An arginine on a loop of the target, an S-protein homolog from Brassica, is the landmark of this site. Beside it lie more arginines, a leucine-isoleucine pair and a greasy N-terminal helix. The binder is a helical minibinder of 81 residues. All structures and effects on binding described here come from computation, not experiment.

Target sequence: MKHLILFILVTVTYFRPQEACVKNRVVIHNELGPGRILEYHCYSNKDDLGIKNMAFNATPYVIAFHDEIPNLTTWNCLLRQGPNNKFVFDVQMYKAGPRLIPRCGQIRIWTAKLDGIYFARNLDTPPVLALRWIEI

Starting binder: MEFVKKKLKEVQKLLKEVGDNSEEYKMLEMMVEQMEKDIEEDEEEEEEEDEEASEQQEKMMMQFLEMLMFFLKMMLIIKNQ

Structure prediction before any mutation:
Amino acid sequence: MKHLILFILVTVTYFRPQEACVKNRVVIHNELGPGRILEYHCYSNKDDLGIKNMAFNATPYVIAFHDEIPNLTTWNCLLRQGPNNKFVFDVQMYKAGPRLIPRCGQIRIWTAKLDGIYFARNLDTPPVLALRWIEI
Amino acid sequence: MEFVKKKLKEVQKLLKEVGDNSEEYKMLEMMVEQMEKDIEEDEEEEEEEDEEASEQQEKMMMQFLEMLMFFLKMMLIIKNQ
Repeated sequence: MKHLILFILVTVTYFRPQEACVKNRVVIHNELGPGRILEYHCYSNKDDLGIKNMAFNATPYVIAFHDEIPNLTTWNCLLRQGPNNKFVFDVQMYKAGPRLIPRCGQIRIWTAKLDGIYFARNLDTPPVLALRWIEI
Repeated sequence: MEFVKKKLKEVQKLLKEVGDNSEEYKMLEMMVEQMEKDIEEDEEEEEEEDEEASEQQEKMMMQFLEMLMFFLKMMLIIKNQ
């Protein structure tokens, strides 16, 4: 009986189709305005991508990834802007709940604007104000 | 998701038929419960998802549910001995 439990666990956790699963994406846009730089520092539960800067209306930054099972995949990006980078928010841009089947092709679109941070779950919907900057 | 939900109901029915106190049964029961949660979460986001990604996800769900069905049938055979 213990060997059957171990077999089931190993089969379930390691038996996963290696067929292509469309990657999930976090997308970051800078719409702060001309001459305004967005600083972003993105990290997951496993990786830290370091501090980067994005010019106004530059090509969006994209993080492509698969969900990890059974670990909960998260992506956070610390966004900073304004004089001395005093306007900040550490945005949880993606969070997978506990899952047996990984999600595929999820997109999370985050847009930095002067009045706050906007969010959309797909390319065809207008972003909506989700978070307001915190001044430090 | 209609085929996946139908298969889930078949798995849930078989789970009740096995009805056991073993550690193996409890593990399968937890997996069936988590599958139900995964399916419910995906339904809430269905209209916003890429069609290709949705098909890949449903295929993986069906494969997993078929594997659960297989193990539950084996347990039922053992129980009936």

The starting design is the first lead. Its helices 2 and 3 lay hydrophobic side chains against the target's helix and the target's Leu100 and Ile101, while acidic residues on helix 2 face the target's Arg99, Arg103 and Arg121. Every mutation is made on the binder.

## Step 1

Mutating Glu23 to Thr, Glu49 to Asn, Phe64 to Met and Phe71 to Tyr appears neutral for predicted binding. Met64 keeps the target's Leu100 and Ile101 but loses Val12. Tyr71 trades the target's Ile8 for Leu4, and Thr23 settles against its Ile5. These small exchanges may cancel out, and the lead is unchanged.

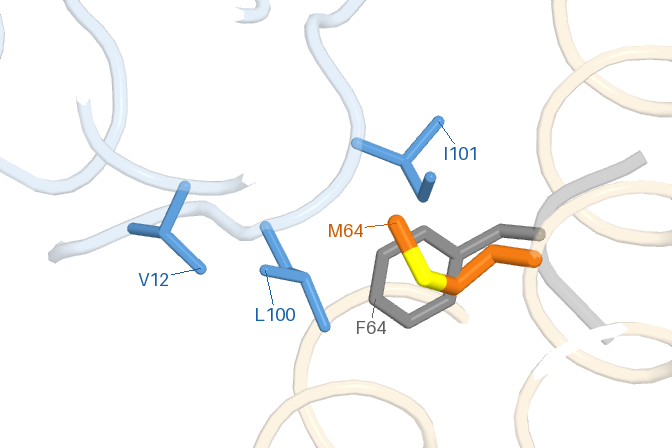
Phe64 to Met near the target's Val12, Leu100 and Ile101, with the old side chain gray, the new one orange and target residues blue. Dashes in these pictures mark polar contacts in a single prediction; the text goes by what most predictions agree on, which may be fewer bonds.

## Step 2

Following Glu41 to Ser and Glu52 to Asp, the binder is predicted to bind more weakly. Glu41 forms salt bridges with the target's Arg99 and Arg103, whereas the short, neutral serine offers only a hydrogen bond to Arg103. Asp52 falls short of the target's Val22, and binder Asp38 loses its bridge to Arg99. Poorer charge pairing is a likely cause, and the variant is dropped.

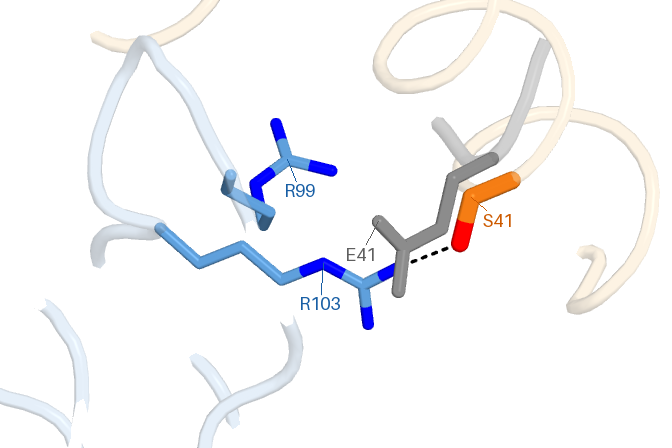
Glu41 to Ser, with the target's Arg99 and Arg103.

## Step 3

Gln34 to His, Ala53 to Ser, Gln56 to Arg and Phe71 to Met leave the modelled hold on the target far looser. His34 gives up a hydrogen bond to the backbone of target Pro98, and Arg56 loses the glutamine's bonds to the backbone of target Ala20 and Val22. Ser53 bonds to the target's Gln106 instead of nestling against Val22 and Cys104. The whole binder shifts, and Met71 leaves the target's Ile8, so blame is hard to place. The starting design remains the lead.

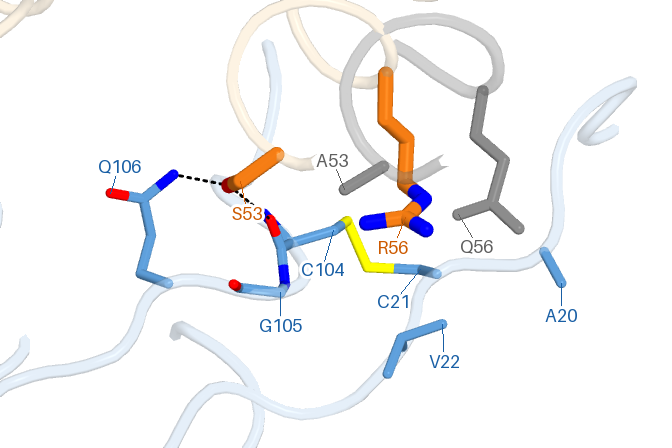
Gln56 to Arg and Ala53 to Ser, with the target's Ala20 to Val22 and Cys104 to Gln106.

## Step 4

Given Glu24 to Pro, Asp38 to Glu, Gln57 to Ile and Phe71 to Asn, the model expects roughly unaltered binding. Glu38 preserves the salt bridge to target Arg99 and the hydrogen bonds to the backbone of Leu100 and Ile101, and now also leans on Leu100. Ile57 replaces backbone bonds to the target's Pro102 and Cys104 with nonpolar contact at Cys104. Pro24 loses the target's Met1 and Asn71 its Ile8. None of this is carried forward.

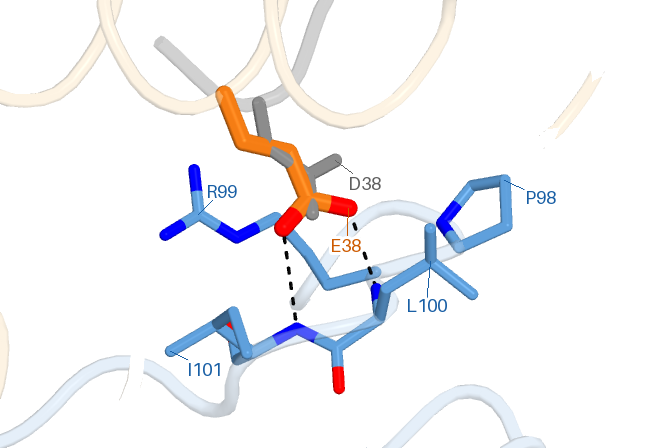
Asp38 to Glu, with the target's Pro98 to Ile101.

## Step 5

With Met35 to Leu, Ala53 to Met, Met67 to Ile and Phe71 to Val, the binder is predicted to bind far less tightly. The model cannot place it reliably, so no new contacts can be read. In the current lead, Met35 covers the target's Leu100 and Ile101, Ala53 sits against its Val22 and Cys104, and Met67 and Phe71 line its helix. Crowding at 53 or the poor helix formers at 67 and 71 could be responsible. The variant is set aside.

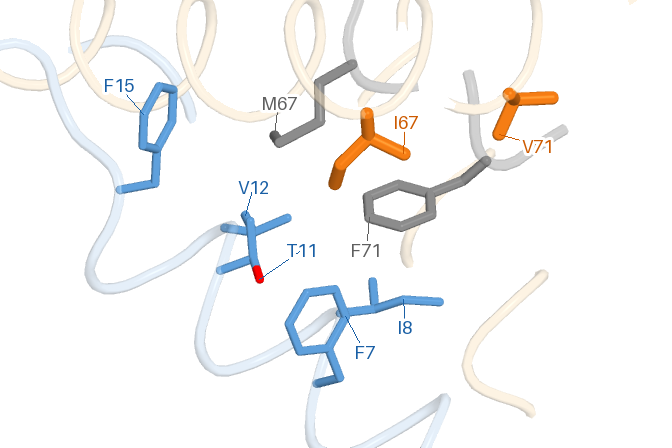
Phe71 to Val and Met67 to Ile laid onto the earlier pose, with the target's Phe7, Ile8, Thr11, Val12 and Phe15.

## Step 6

The variant with Glu24 to Ala and Gln57 to His probably binds less strongly, according to the model. Of the target's Met1, Leu4 and Ile5, alanine reaches only Leu4. His57 keeps the backbone bond to target Pro102 but exchanges the one to Cys104 for a bond to Arg99, which loses its salt bridge with binder Asp38. That disturbance may be the cost, and the lead stays.

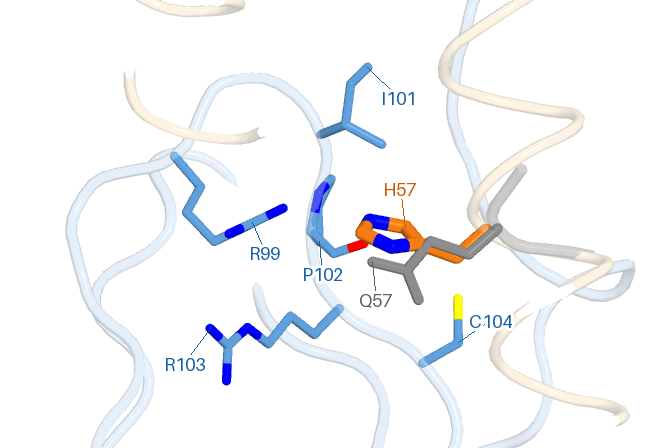
Gln57 to His, with the target's Arg99 and Ile101 to Cys104.

## Step 7

In the calculation, Glu24 to Pro, Asp38 to Glu, Glu48 to Tyr and Phe71 to His appear to boost binding. Tyr48 lies against the target's Arg121, a common pairing of aromatic ring and arginine, where the glutamate hardly reached the target. His71 retains the target's Phe7 and Ile8 and adds a hydrogen bond to Thr11, and binder Phe70 now meets Phe7.

Pro24 and Glu38 also occur in the neutral step 4, which points toward Tyr48, His71 or the retained Gln57 without isolating any of them. All four mutations enter the new lead.

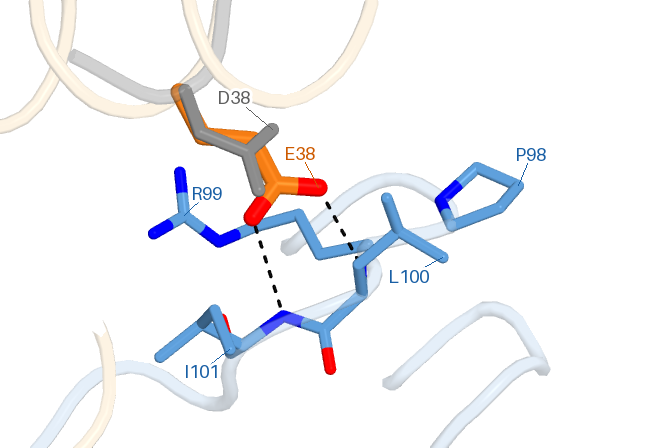
Asp38 to Glu, with the target's Pro98, Arg99, Leu100 and Ile101.

## Step 8

After Glu45 to Thr and Gln57 to Asn, predicted binding is weaker. Thr45 hydrogen-bonds to target Arg103 but cannot replace the salt bridge to Arg121, and binder Tyr48 loses Arg121 too. Asn57, one carbon shorter than glutamine, no longer bonds to the backbone of target Pro102 and Cys104. Lost charge and lost reach are both plausible causes, and neither mutation is kept.

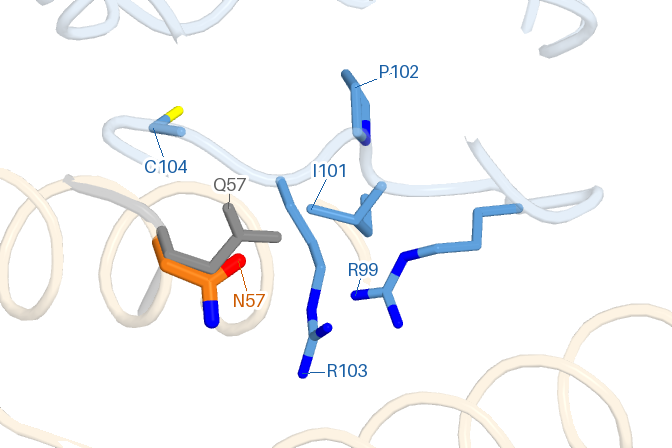
Gln57 to Asn, with the target's Arg99 and Ile101 to Cys104.

## Step 9

Met61 to Gly, Gln63 to Phe, Met67 to Val and Phe70 to Asp leave the computed grip much looser than the current lead's. Gly61 all but abandons the target's Ile101, Val67 loses its Val12 and Phe15, and Asp70 leaves its Phe7. Phe63 gains the target's Thr11 and Phe15, apparently too little to compensate. Glycine may also destabilize helix 3. The variant is discarded.

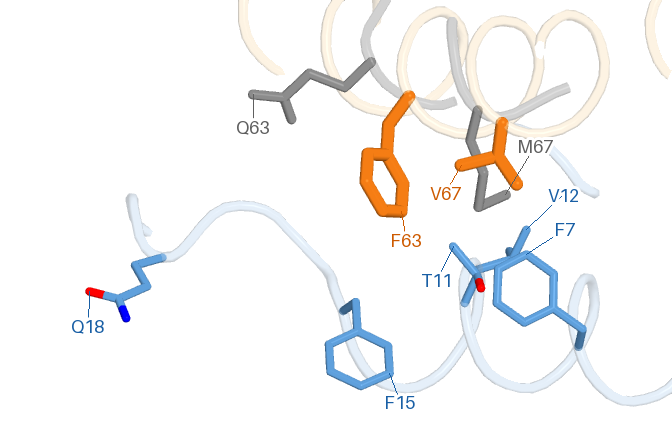
Met67 to Val and Gln63 to Phe, with the target's Phe7, Thr11, Val12, Phe15 and Gln18.

## Step 10

For Glu23 to Lys, Glu38 to Gln, Phe64 to Tyr and Phe70 to Ile, the model expects greatly diminished binding. Gln38 keeps the backbone bonds to target Leu100 and Ile101 but has no charge to pair with Arg99. Lys23 leaves the target's Ile5, Tyr64 its Val12 and Phe15, and Ile70 its Phe7. The missing salt bridge is a reasonable suspect, though packing suffers too. The lead is retained.

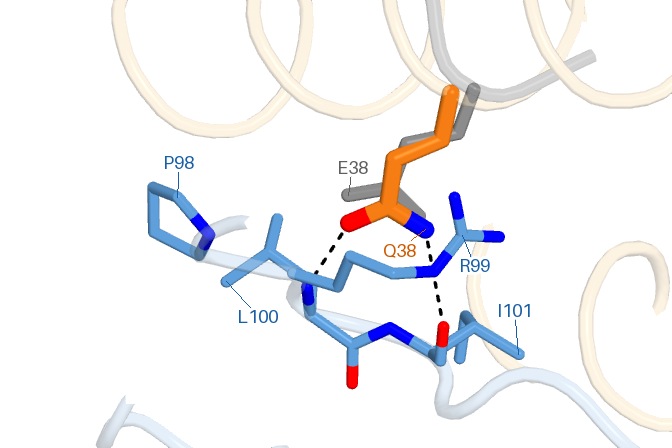
Glu38 to Gln, with the target's Pro98 to Ile101.

## Step 11

With Glu38 to Pro, Gln56 to Met, Lys59 to Gly and Phe64 to Tyr, the modelled binder appears to bind far less tightly. No dependable complex emerges. Proline removes the acid facing target Arg99 and probably kinks helix 2, while methionine cannot make Gln56's bonds to the target's backbone. These mutations go no further.

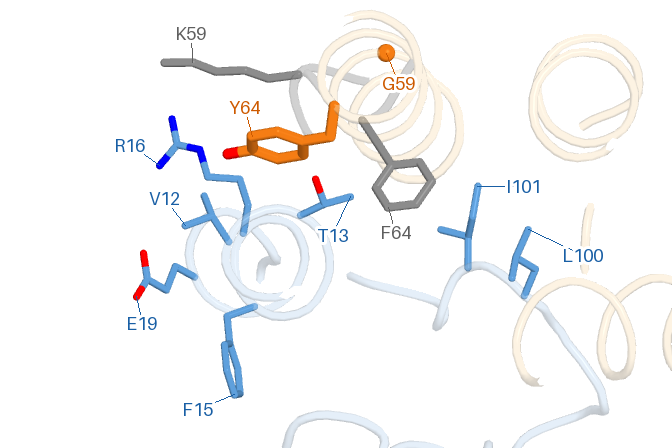
Phe64 to Tyr and Lys59 to Gly, with target residues including Val12, Phe15, Glu19, Leu100 and Ile101.

## Step 12

The variant with Glu45 to Asp and Glu49 to Leu is predicted to bind more strongly. Glu45 pairs only with target Arg121 in the current lead, whereas Asp45 bridges both Arg103 and Arg121, suggesting that the shorter acid sits better between them. Leu49, in the binder's loop, exchanges a hydrogen bond to target Gln106 for packing against Gly105 and Gln106. Either could supply the gain, and both join the lead.

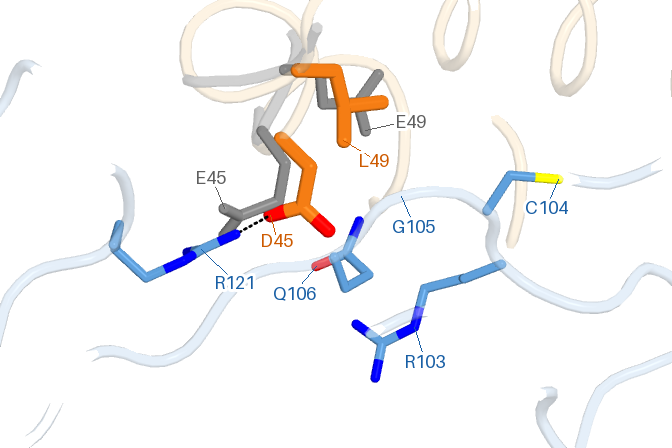
Glu45 to Asp and Glu49 to Leu, with the target's Arg103 to Gln106 and Arg121.

## Step 13

Computationally, Asp45 to Arg, Tyr48 to Leu, Gln57 to Tyr and Phe64 to Gln appear to compromise binding severely. Arg45 brings positive charge toward the target's Arg103 and Arg121 and finds no partner, while Leu48 loses its Arg121 and Asn122. Tyr57 bonds to target Arg99 instead of the loop backbone, and Gln64 gains bonds to target Val12 and Arg16 but leaves Leu100. Charge repulsion probably contributes, and the variant is dropped.

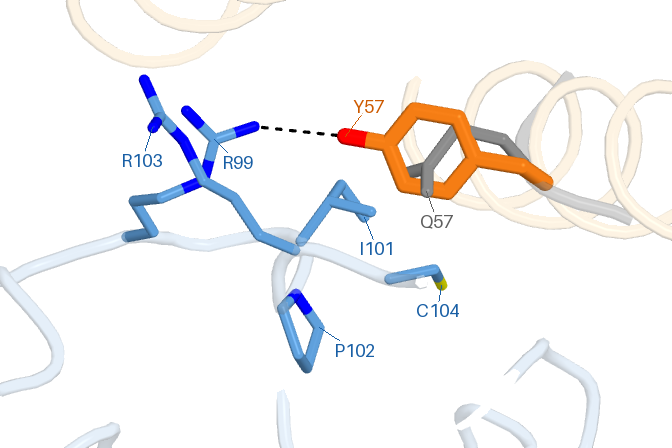
Gln57 to Tyr, with the old binder laid onto the new pose beside the target's Arg99 and Ile101 to Cys104.

## Step 14

Following Pro24 to Ser, Gln34 to Glu, Met60 to Leu and Phe64 to Tyr, the binder is expected to bind about as strongly as before. Ser24 only grazes the target's Leu4, and Leu60 loses its Pro17 and Pro102. Glu34 and Tyr64 still cover target Leu100, and Tyr64 trades Val12 for Phe15. Tyr64 is therefore unlikely to explain steps 10 and 11 alone. The lead does not change.

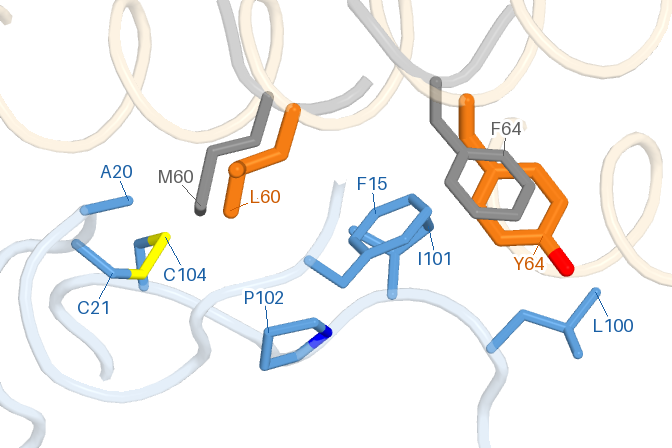
Met60 to Leu and Phe64 to Tyr, with target residues including Phe15, Cys21, Leu100, Ile101 and Pro102.

## Step 15

Met27 to Ile and Gln57 to Glu leave the predicted hold far looser. Met27 spans the target's Ile5, Ile8 and Leu9, and the shorter, branched isoleucine holds none of them. Glu57 gains a salt bridge to target Arg99 but loses the backbone bonds to Pro102 and Cys104. The binder shifts and other contacts with the target's helix slip, so an added salt bridge seems no guarantee of benefit. Neither mutation is adopted.

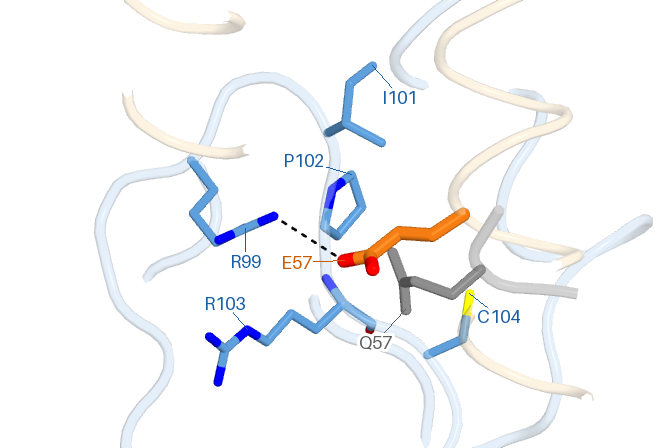
Gln57 to Glu, with the target's Arg99 and Ile101 to Cys104.

## Step 16

Given Leu28 to Ile, Gln34 to Ser, Glu41 to Leu and Leu49 to Phe, the model expects diminished binding. Ser34 still touches target Leu100, but Ile28 loses the target's Ile8, Leu41 the salt bridge to its Arg99, and Phe49 the fit against its Gly105 and Gln106. As in step 2, removing the acid at 41 accompanies a predicted loss. The current lead stands.

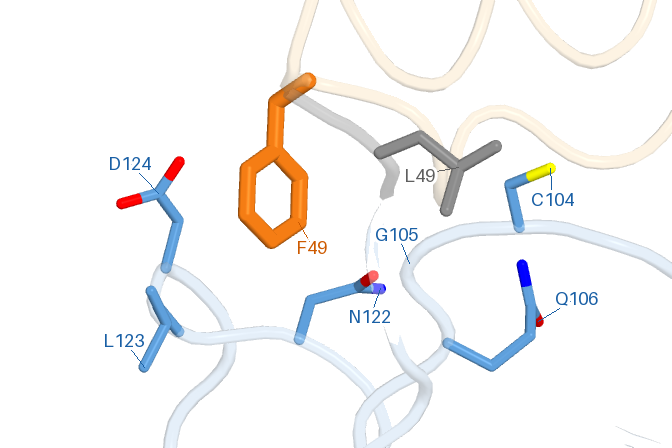
Leu49 to Phe, with the target's Cys104 to Gln106 and Asn122 to Asp124.

## Step 17

With Leu28 to Pro, Glu38 to Phe, Glu52 to Trp and Ala53 to Val, the binder is predicted to bind much less tightly. Its placement is too uncertain to show contacts. Proline may break helix 2, Phe38 cannot form a salt bridge with target Arg99, and the larger residues at 52 and 53 may crowd the target's Val22 and Cys104. The variant is not kept.

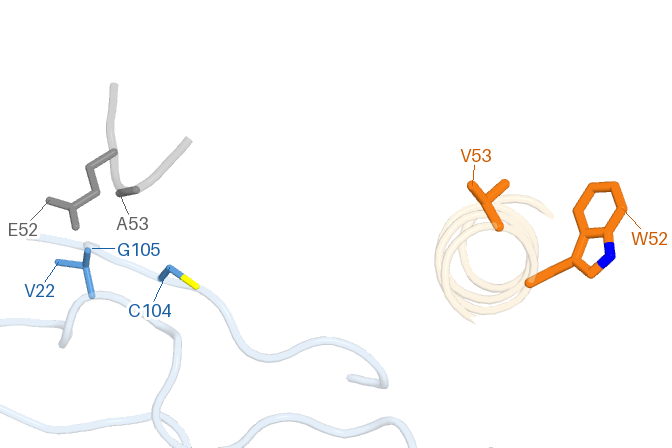
Glu52 to Trp and Ala53 to Val laid onto the earlier pose, with the target's Val22, Cys104 and Gly105.

## What the target wants

The best design is the lead from step 12, which has a confidently modelled interface and is predicted to bind better than the start. It carries Pro24, Glu38, Asp45, Tyr48, Leu49 and His71.

Final binder: MEFVKKKLKEVQKLLKEVGDNSEPYKMLEMMVEQMEKEIEEDEEDEEYLDEEASEQQEKMMMQFLEMLMFHLKMMLIIKNQ

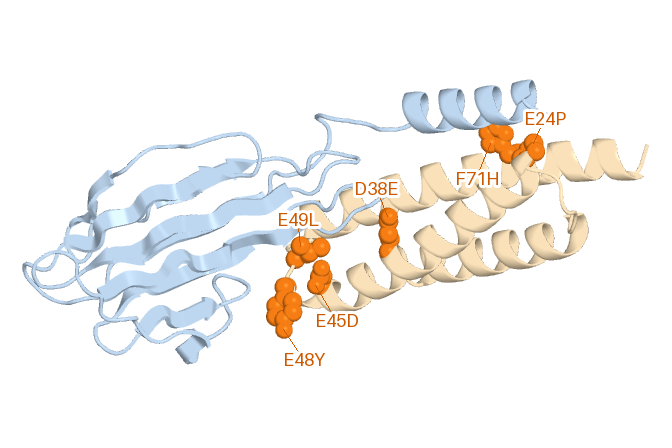
The final complex, with the target pale blue, the binder pale orange and side chains that differ from the start as orange spheres.

The predictions favor acids at binder positions 38, 41 and 42 around the target's Arg99, and aspartate at 45 between its Arg103 and Arg121. Tyr48 and Leu49 extend this edge. Glutamines at 56 and 57 suit the target's exposed loop backbone, with a small residue at 53.

They also favor hydrophobic side chains at binder positions 27, 28, 31, 35, 60, 61, 64, 67 and 70, covering the target's helix, Leu100 and Ile101. His71 combines packing with a hydrogen bond to target Thr11, while positions 24, 34 and 64 tolerate some variety.

The changes to avoid, mostly inferred from combined mutations, are removing or reversing the charges facing the arginines, shortening or branching the side chains at 27 and 67, adding bulk at 53, and placing proline or glycine in the middle of a helix.